Target, a DRBM domain-containing protein from Sordariomycetes (possibly a single domain of it): MSQQWQSKLQNACQKMQMPPPKFHVVSDRRGGRTAWSCRVEVNGQLIDARFWFDGKNLENAKEDAAEVALNHIISTTSPSSASSRHSIW

Starting binder, a 123-residue nanobody (VHH): EVQLVESGGGLVKPGGSLRLSCAASGFTFSDYLMAWFRQAPGKEREFVSAISESGSTYYADSVKGRFTISRDNAKNSLYLQMNSLRAEDTAVYYCARGENRGYIGDEDEYKYWGQGTLVTVSS

The two are predicted to dock like this:
Amino acid sequence: MSQQWQSKLQNACQKMQMPPPKFHVVSDRRGGRTAWSCRVEVNGQLIDARFWFDGKNLENAKEDAAEVALNHIISTTSPSSASSRHSIW
Amino acid sequence: EVQLVESGGGLVKPGGSLRLSCAASGFTFSDYLMAWFRQAPGKEREFVSAISESGSTYYADSVKGRFTISRDNAKNSLYLQMNSLRAEDTAVYYCARGENRGYIGDEDEYKYWGQGTLVTVSS
């Protein structure tokens, strides 16, 4: 298991001269079991993971949050090729 | 109508392999998380594996390193490659459609299920 998305997010933040991302683990109790998810703070914005996992898979929660955050940063800070004419009017 | 149809179950000896398939129809397959659950006789249905719309994979600890989930969005198909099978893997295996968020291992979060395919691991 790699920290593929966490590493990508950290590198993106560094290249954009943003503070390192901050991961906030959250828990929820359901049916006598504890489930875990994660919120990541990127440049003052909190971004939630998509999924909740059992406690043995906490790293999955961080990877999920990082994936969502990176895709968010890419979509809001870079013009896509399909919309390159659109940010310039 | 959402339809999920599993296939590929059968009888196999311990240490053997099987590949399960799930044919999906009635929805845009590539937009959804897909999962495998299993239910052994007399036991609760349990999470086995999931693959997100983006292709990220998740596994129950009991199957990590032995099972591999995959999807082929062009064929609207979900797969589970099961290697190094053990007697405790004997169960009916179910394909399920999830949402793009929620409790990945909680069967109550899944609204659409296949009929199941039986895998028996026995000498």
């Amino acid at each position: 298991m790699s920290q593929q998305w966490q590493s990508k997010l950290q590198n993106a933040c560094q290249k954009m001269q943003m503070p390192p991302p901050k991961f906030h683990v959250v828990s929820d109790r359901r049916g006598g079991r504890t489930a875990w998810s994660c919120r990541v703070e990127v440049n003052g914005q909190l971004i939630d993971a998509r999924f909740w996992f059992d406690g043995k898979n906490l790293e999955n929660a961080k990877e999920d949050a990082a994936e969502v955050a990176l895709n968010h940063i890419i979509s809001t800070t870079s013009p896509s090729s399909a919309s390159s004419r659109h940010s310039i009017w | 109508e959402v339809q999920l149809v599993e296939s590929g179950g059968g009888l196999v000896k311990p240490g053997g392999s099987l590949r399960l398939s799930c044919a999906a129809s009635g929805f845009t397959f590539s937009d959804y998380l897909m999962a495998w659950f299993r239910q052994a006789p007399g036991k609760e249905r349990e999470f086995v594996s999931a693959i997100s719309e983006s292709g990220s994979t998740y596994y129950a600890d009991s199957v990590k390193g032995r099972f591999t989930i995959s999807r082929d969005n062009a064929k609207n198909s979900l797969y589970l490659q099961m290697n190094s099978l053990r007697a405790e893997d004997t169960a009916v295996y179910y394909c399920a459609r999830g949402e793009n968020r929620g409790y990945i291992g909680d069967e109550d979060e899944y609204k659409y299920w296949g009929q199941g395919t039986l895998v028996t691991v026995s000498s």

Numbering is sequential along each chain and does not follow an antibody scheme. Residues belong to the binder unless marked as the target's. All structures and binding effects are computed predictions, not measurements.

The site centres on a target loop containing R50 and the aromatic run F51, W52 and F53. In CDR3, G102 and I104 form backbone hydrogen bonds with target W52, Y103 lies against target A35 and W52, and D106 and E109 form salt bridges with target R30. L33 in CDR1, S52 in CDR2 and I104 gather around target F51. Elsewhere in CDR2, E53 pairs with target R50, while S54 and S56 hydrogen-bond to E67 on a target helix.

Each variant is made from, and compared with, the best design so far, called the parent.

## Variant 1: S54Y

In silico, the S54Y variant's affinity declines sharply relative to the parent. The small CDR2 serine hydrogen-bonds to target E67, whereas the tyrosine variant cannot be placed reliably on the target. Tyrosine keeps a hydroxyl, but its ring is probably too bulky here.

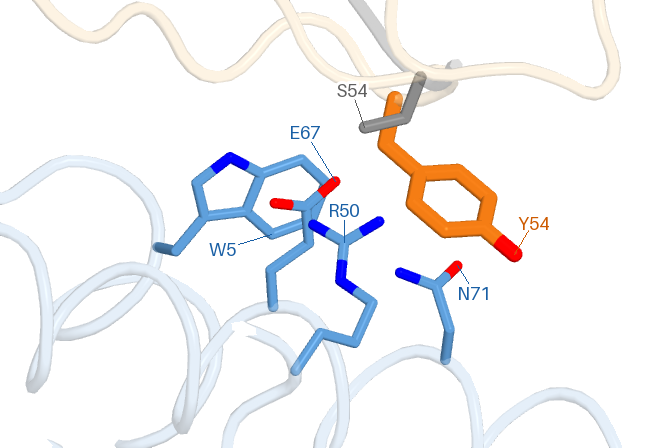
S54Y with target W5, R50, E67 and N71; the old side chain is gray, the new one orange and the target residues blue. The close-ups each come from a single predicted structure, whose polar contacts are dashed; the description keeps to bonds found in a majority of the models.

## Variant 2: N100P

For binding to the target, N100P is predicted to be beneficial. The CDR3 asparagine only grazes target R50 and F51, and proline makes no persistent contact, so the gain may come from restraining the loop. A backbone hydrogen bond with target R50 shifts from G102 to R101, replacing the packing of R101 there. Y103 trades its hydrogen bond to target D28 for contact with target F53 and D54. N100P is carried forward.

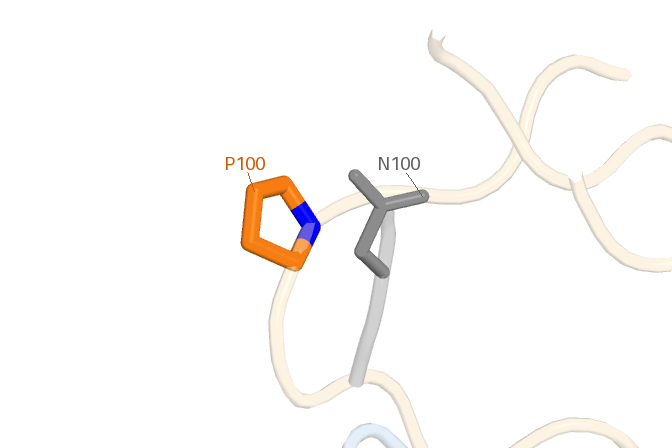
N100P, with the old binder laid onto the new pose and no target residue close enough to draw.

## Variant 3: S52T

S52T is predicted to weaken binding greatly. Serine at this CDR2 position rests against target F51, and threonine touches both target F51 and R50. The contacts do not explain the loss, although the added methyl group may crowd a tight space.

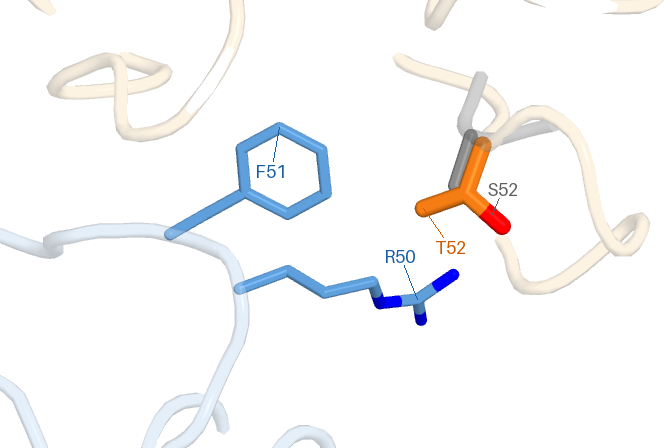
S52T with target R50 and F51.

## Variant 4: R101E

Modelled binding after R101E is strongly reduced. In the parent's CDR3, R101 hydrogen-bonds to the backbone of target A49 and pairs backbone to backbone with target R50. Glutamate yields no dependable binding arrangement, perhaps because its shorter, negative side chain cannot replace arginine as a hydrogen-bond donor.

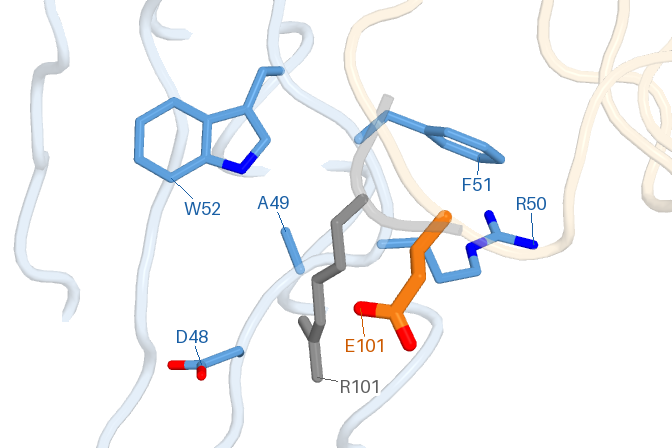
R101E with target D48, A49, R50, F51 and W52.

## Variant 5: E109F

With E109F, computed binding goes down steeply. Phenylalanine lies against target R30 but cannot form the CDR3 glutamate's salt bridge. Among other shifts, D106 pairs with target R30, S52 loses contact with target F51, and S54 and R101 lose hydrogen bonds to target R50. Nonpolar contact appears to be a poor substitute for charge pairing here.

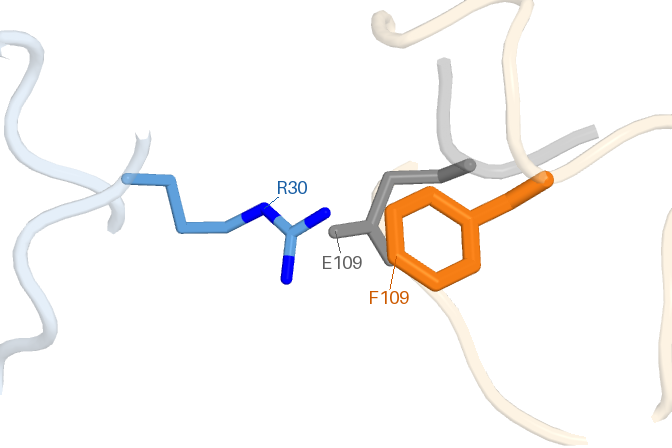
E109F with target R30.

## Variant 6: E53K+R101P

In silico, the affinity of E53K+R101P falls far below the parent's. E53 originally forms a salt bridge with target R50, and R101 bonds to the backbone of target A49 and R50; the variant has no reliable placement. Lysine could repel target R50, and proline lacks both arginine's side-chain donors and a backbone NH. Their effects cannot be separated.

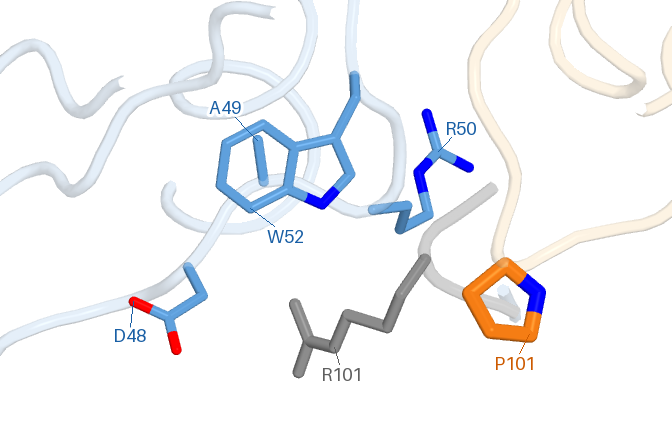
R101P with target D48, A49, R50 and W52.

## Variant 7: S56I+I104F

For predicted binding, S56I+I104F is very harmful. In the parent, S56 hydrogen-bonds to target E67, while I104 nestles against target F51 and F53. The variant's position on the target is uncertain. Removing the CDR2 hydroxyl, enlarging the CDR3 side chain, or both could be responsible.

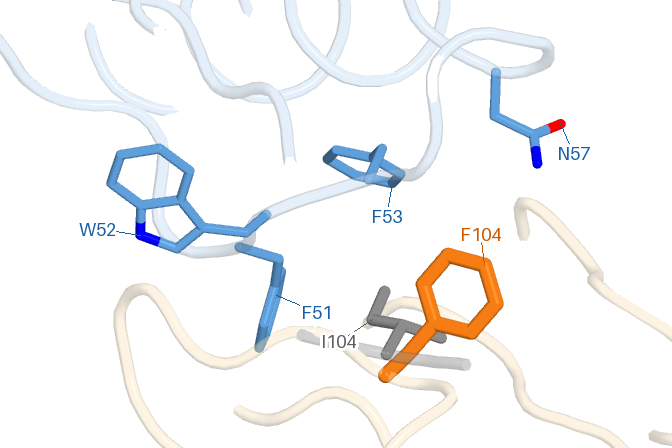
I104F with target F51, W52, F53 and N57.

## Variant 8: Y103Q

Y103Q substantially weakens modelled binding. The CDR3 tyrosine spans target R30, R33, A35, W52, F53 and D54, whereas glutamine reaches only target A35, W52 and F53. A broad aromatic ring probably covers this surface better than a flexible, polar amide.

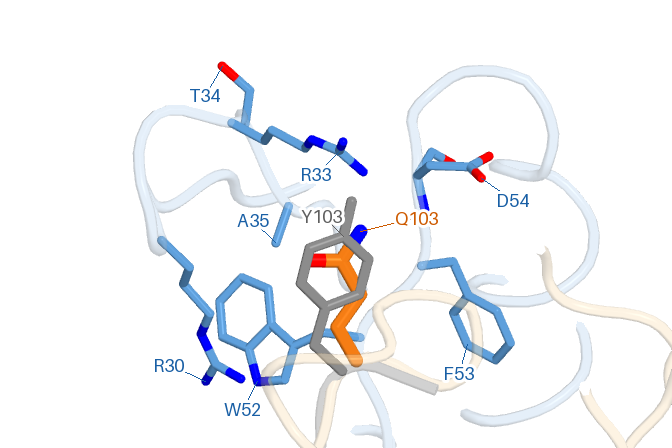
Y103Q with target R30, R33, T34, A35, W52, F53 and D54.

## Variant 9: I104W

Predicted binding after I104W is greatly reduced. Isoleucine fits against target F51 and F53 while its backbone bonds to target W52, but no trustworthy complex emerges with tryptophan. The large indole may prevent that close backbone approach, a reading consistent with the earlier variant containing I104F.

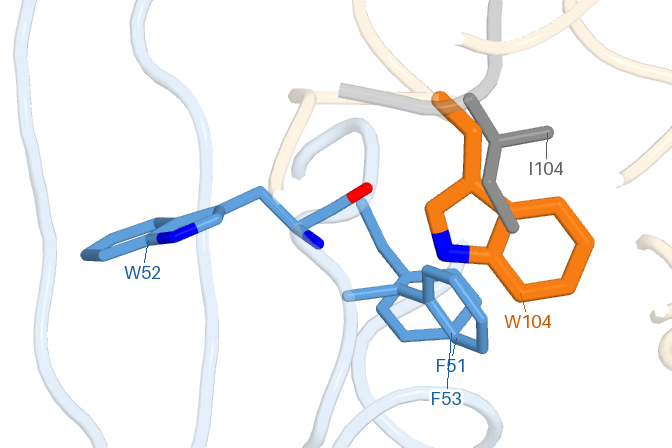
I104W with target F51, W52 and F53.

## Variant 10: L33M

With L33M, expected binding drops sharply. Both side chains contact target F51 from CDR1, so the contacts leave the loss unexplained. Branched leucine may fit the ring better than the more flexible methionine.

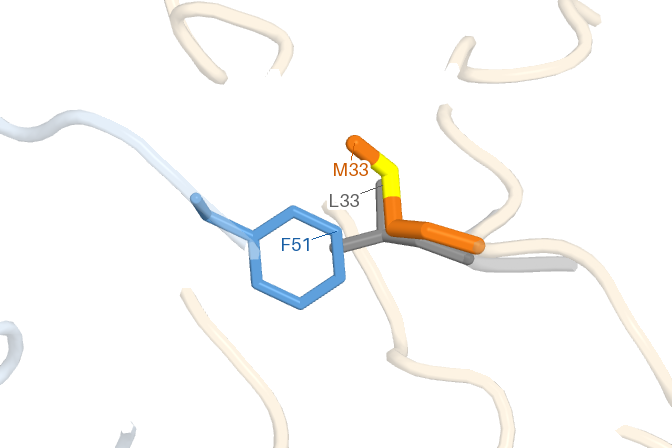
L33M with target F51.

## Variant 11: G102D

In silico, the G102D variant's affinity declines steeply relative to the parent. This CDR3 position keeps its backbone hydrogen bond with target W52, so no lost contact accounts for the result. One possibility is the cost of partly burying a carboxylate beside the target's aromatic loop.

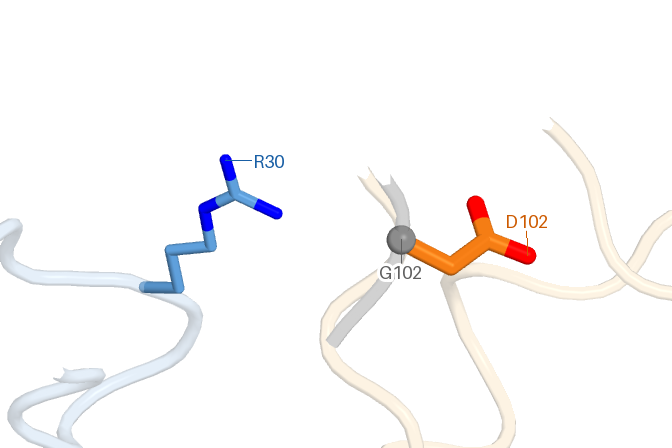
G102D with target R30.

## Variant 12: L33V+R101V

For binding to the target, L33V+R101V is predicted to be highly detrimental. V33 still touches target F51. V101 rests against target R50 but loses the hydrogen bonds to the backbone of target A49 and R50. G102 regains its bond with target R50, and Y103 leaves target F53 and D54 for target D28. This reversal of shifts seen with N100P may contribute, but neither change is tested alone.

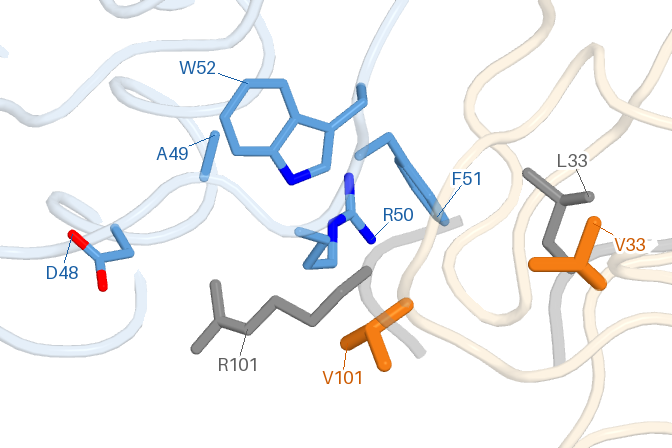
L33V+R101V with target D48, A49, R50, F51 and W52.

## Variant 13: S54T+G102P

S54T+G102P is predicted to strengthen binding. In CDR2, T54 keeps the parent serine's hydrogen bonds to target R50 and E67. In CDR3, P102 retains the backbone bond with target W52 and adds contact with target F51, although R101 loses its backbone bond with target R50. Proline may supply nonpolar surface and stiffen the loop, but the gain cannot be assigned to either change. Both are carried forward.

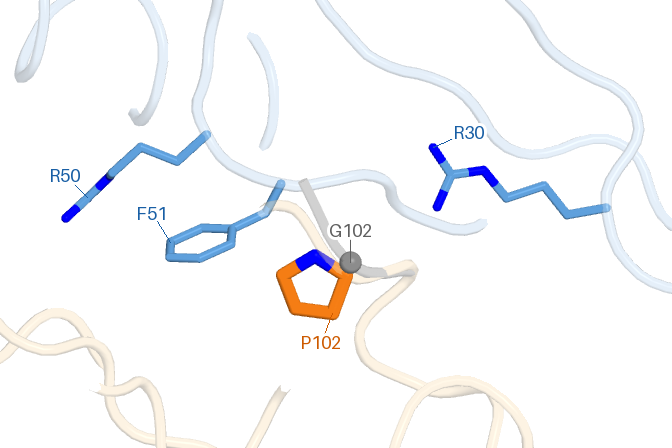
G102P with target R30, R50 and F51.

## Variant 14: G105E

Computed binding after G105E is improved. The CDR3 glycine has no lasting target contact, whereas glutamate lies along target F53 and D54 and hydrogen-bonds to target N57 and the backbone of target D54. D106 gains contact with target R33, and Y103 loses contact with target R30. The new interactions appear to outweigh the nearby like charge of target D54. G105E is carried forward.

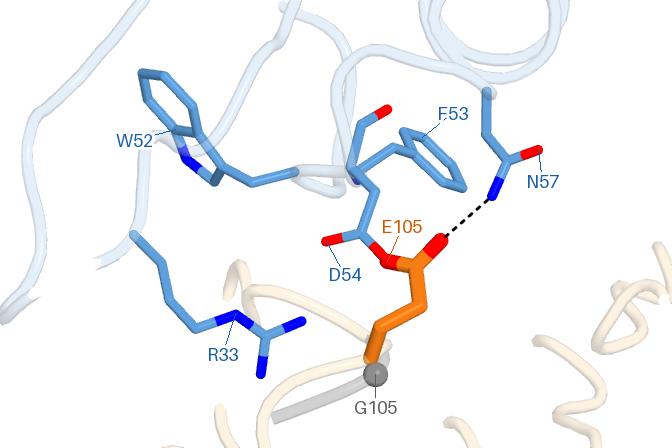
G105E with target R33, W52, F53, D54 and N57.

## Variant 15: S52P+E109D

With S52P+E109D, modelled binding goes down sharply. P52 still meets target F51, and the shorter D109 keeps the salt bridge to target R30 but no longer lies against it. Y103 regains contact with target R30, while E53 loses its salt bridge to target R50. Proline may distort CDR2, although either change could cause the decline.

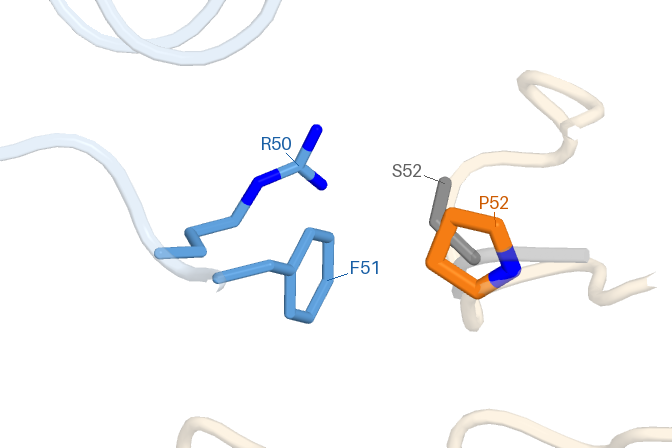
S52P with target R50 and F51.

## Variant 16: S52Y

In silico, the S52Y variant's affinity falls far below the parent's. Serine sits against target F51, and the tyrosine variant has no well-defined binding mode. Together with the threonine and proline variants, this suggests that position 52 has little spare room.

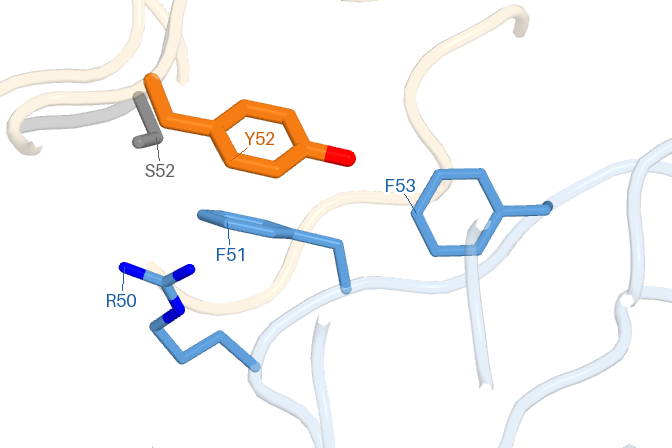
S52Y with target R50, F51 and F53.

## Final design and target preferences

The best design is N100P+S54T+G102P+G105E. It is predicted to bind far better than the starting nanobody, and its interface is modelled with confidence.

Final sequence: EVQLVESGGGLVKPGGSLRLSCAASGFTFSDYLMAWFRQAPGKEREFVSAISETGSTYYADSVKGRFTISRDNAKNSLYLQMNSLRAEDTAVYYCARGEPRPYIEDEDEYKYWGQGTLVTVSS

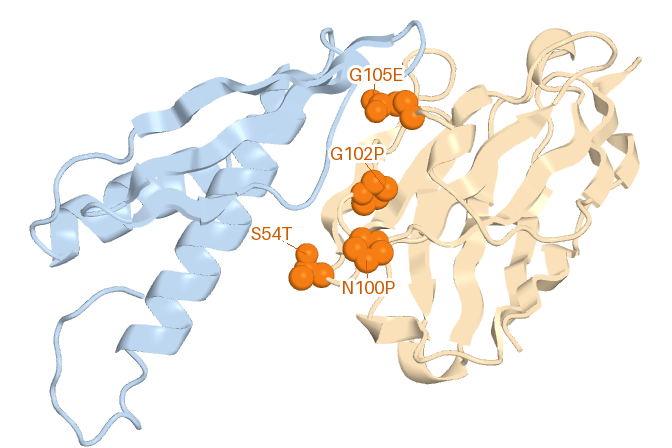
The whole final complex, with the target pale blue, the binder pale orange and the side chains that differ from the start as orange spheres.

The predictions favor a CDR3 that follows the backbone of the target loop and covers its aromatic residues. R101 bonds to target A49, P102 and I104 bond to target W52, and Y103 supplies a broad ring. Proline at 100 probably steadies this segment, while glutamate at 105 extends it toward target D54 and N57. Around target F51, the preferred side chains are leucine at 33, a small serine at 52 and isoleucine at 104.

At the polar edges, the predictions favor small hydroxyl side chains at 54 and 56 for target E67, and glutamates at 53 and 109 for target R50 and R30, respectively. Support for T54, P102, E53 and S56 rests partly on paired changes. The contacts of Y58 with target F51, F53 and N60, framework D61 with target K56, and D106 with target R33 remain untested.

The predictions disfavor large aromatics at 52, 54, 104 and 109, acidic residues at 101 and 102, and glutamine in place of the ring at 103. Even conservative changes beside target F51, such as S52T and L33M, carry a large predicted cost, suggesting that this patch demands a close match in shape.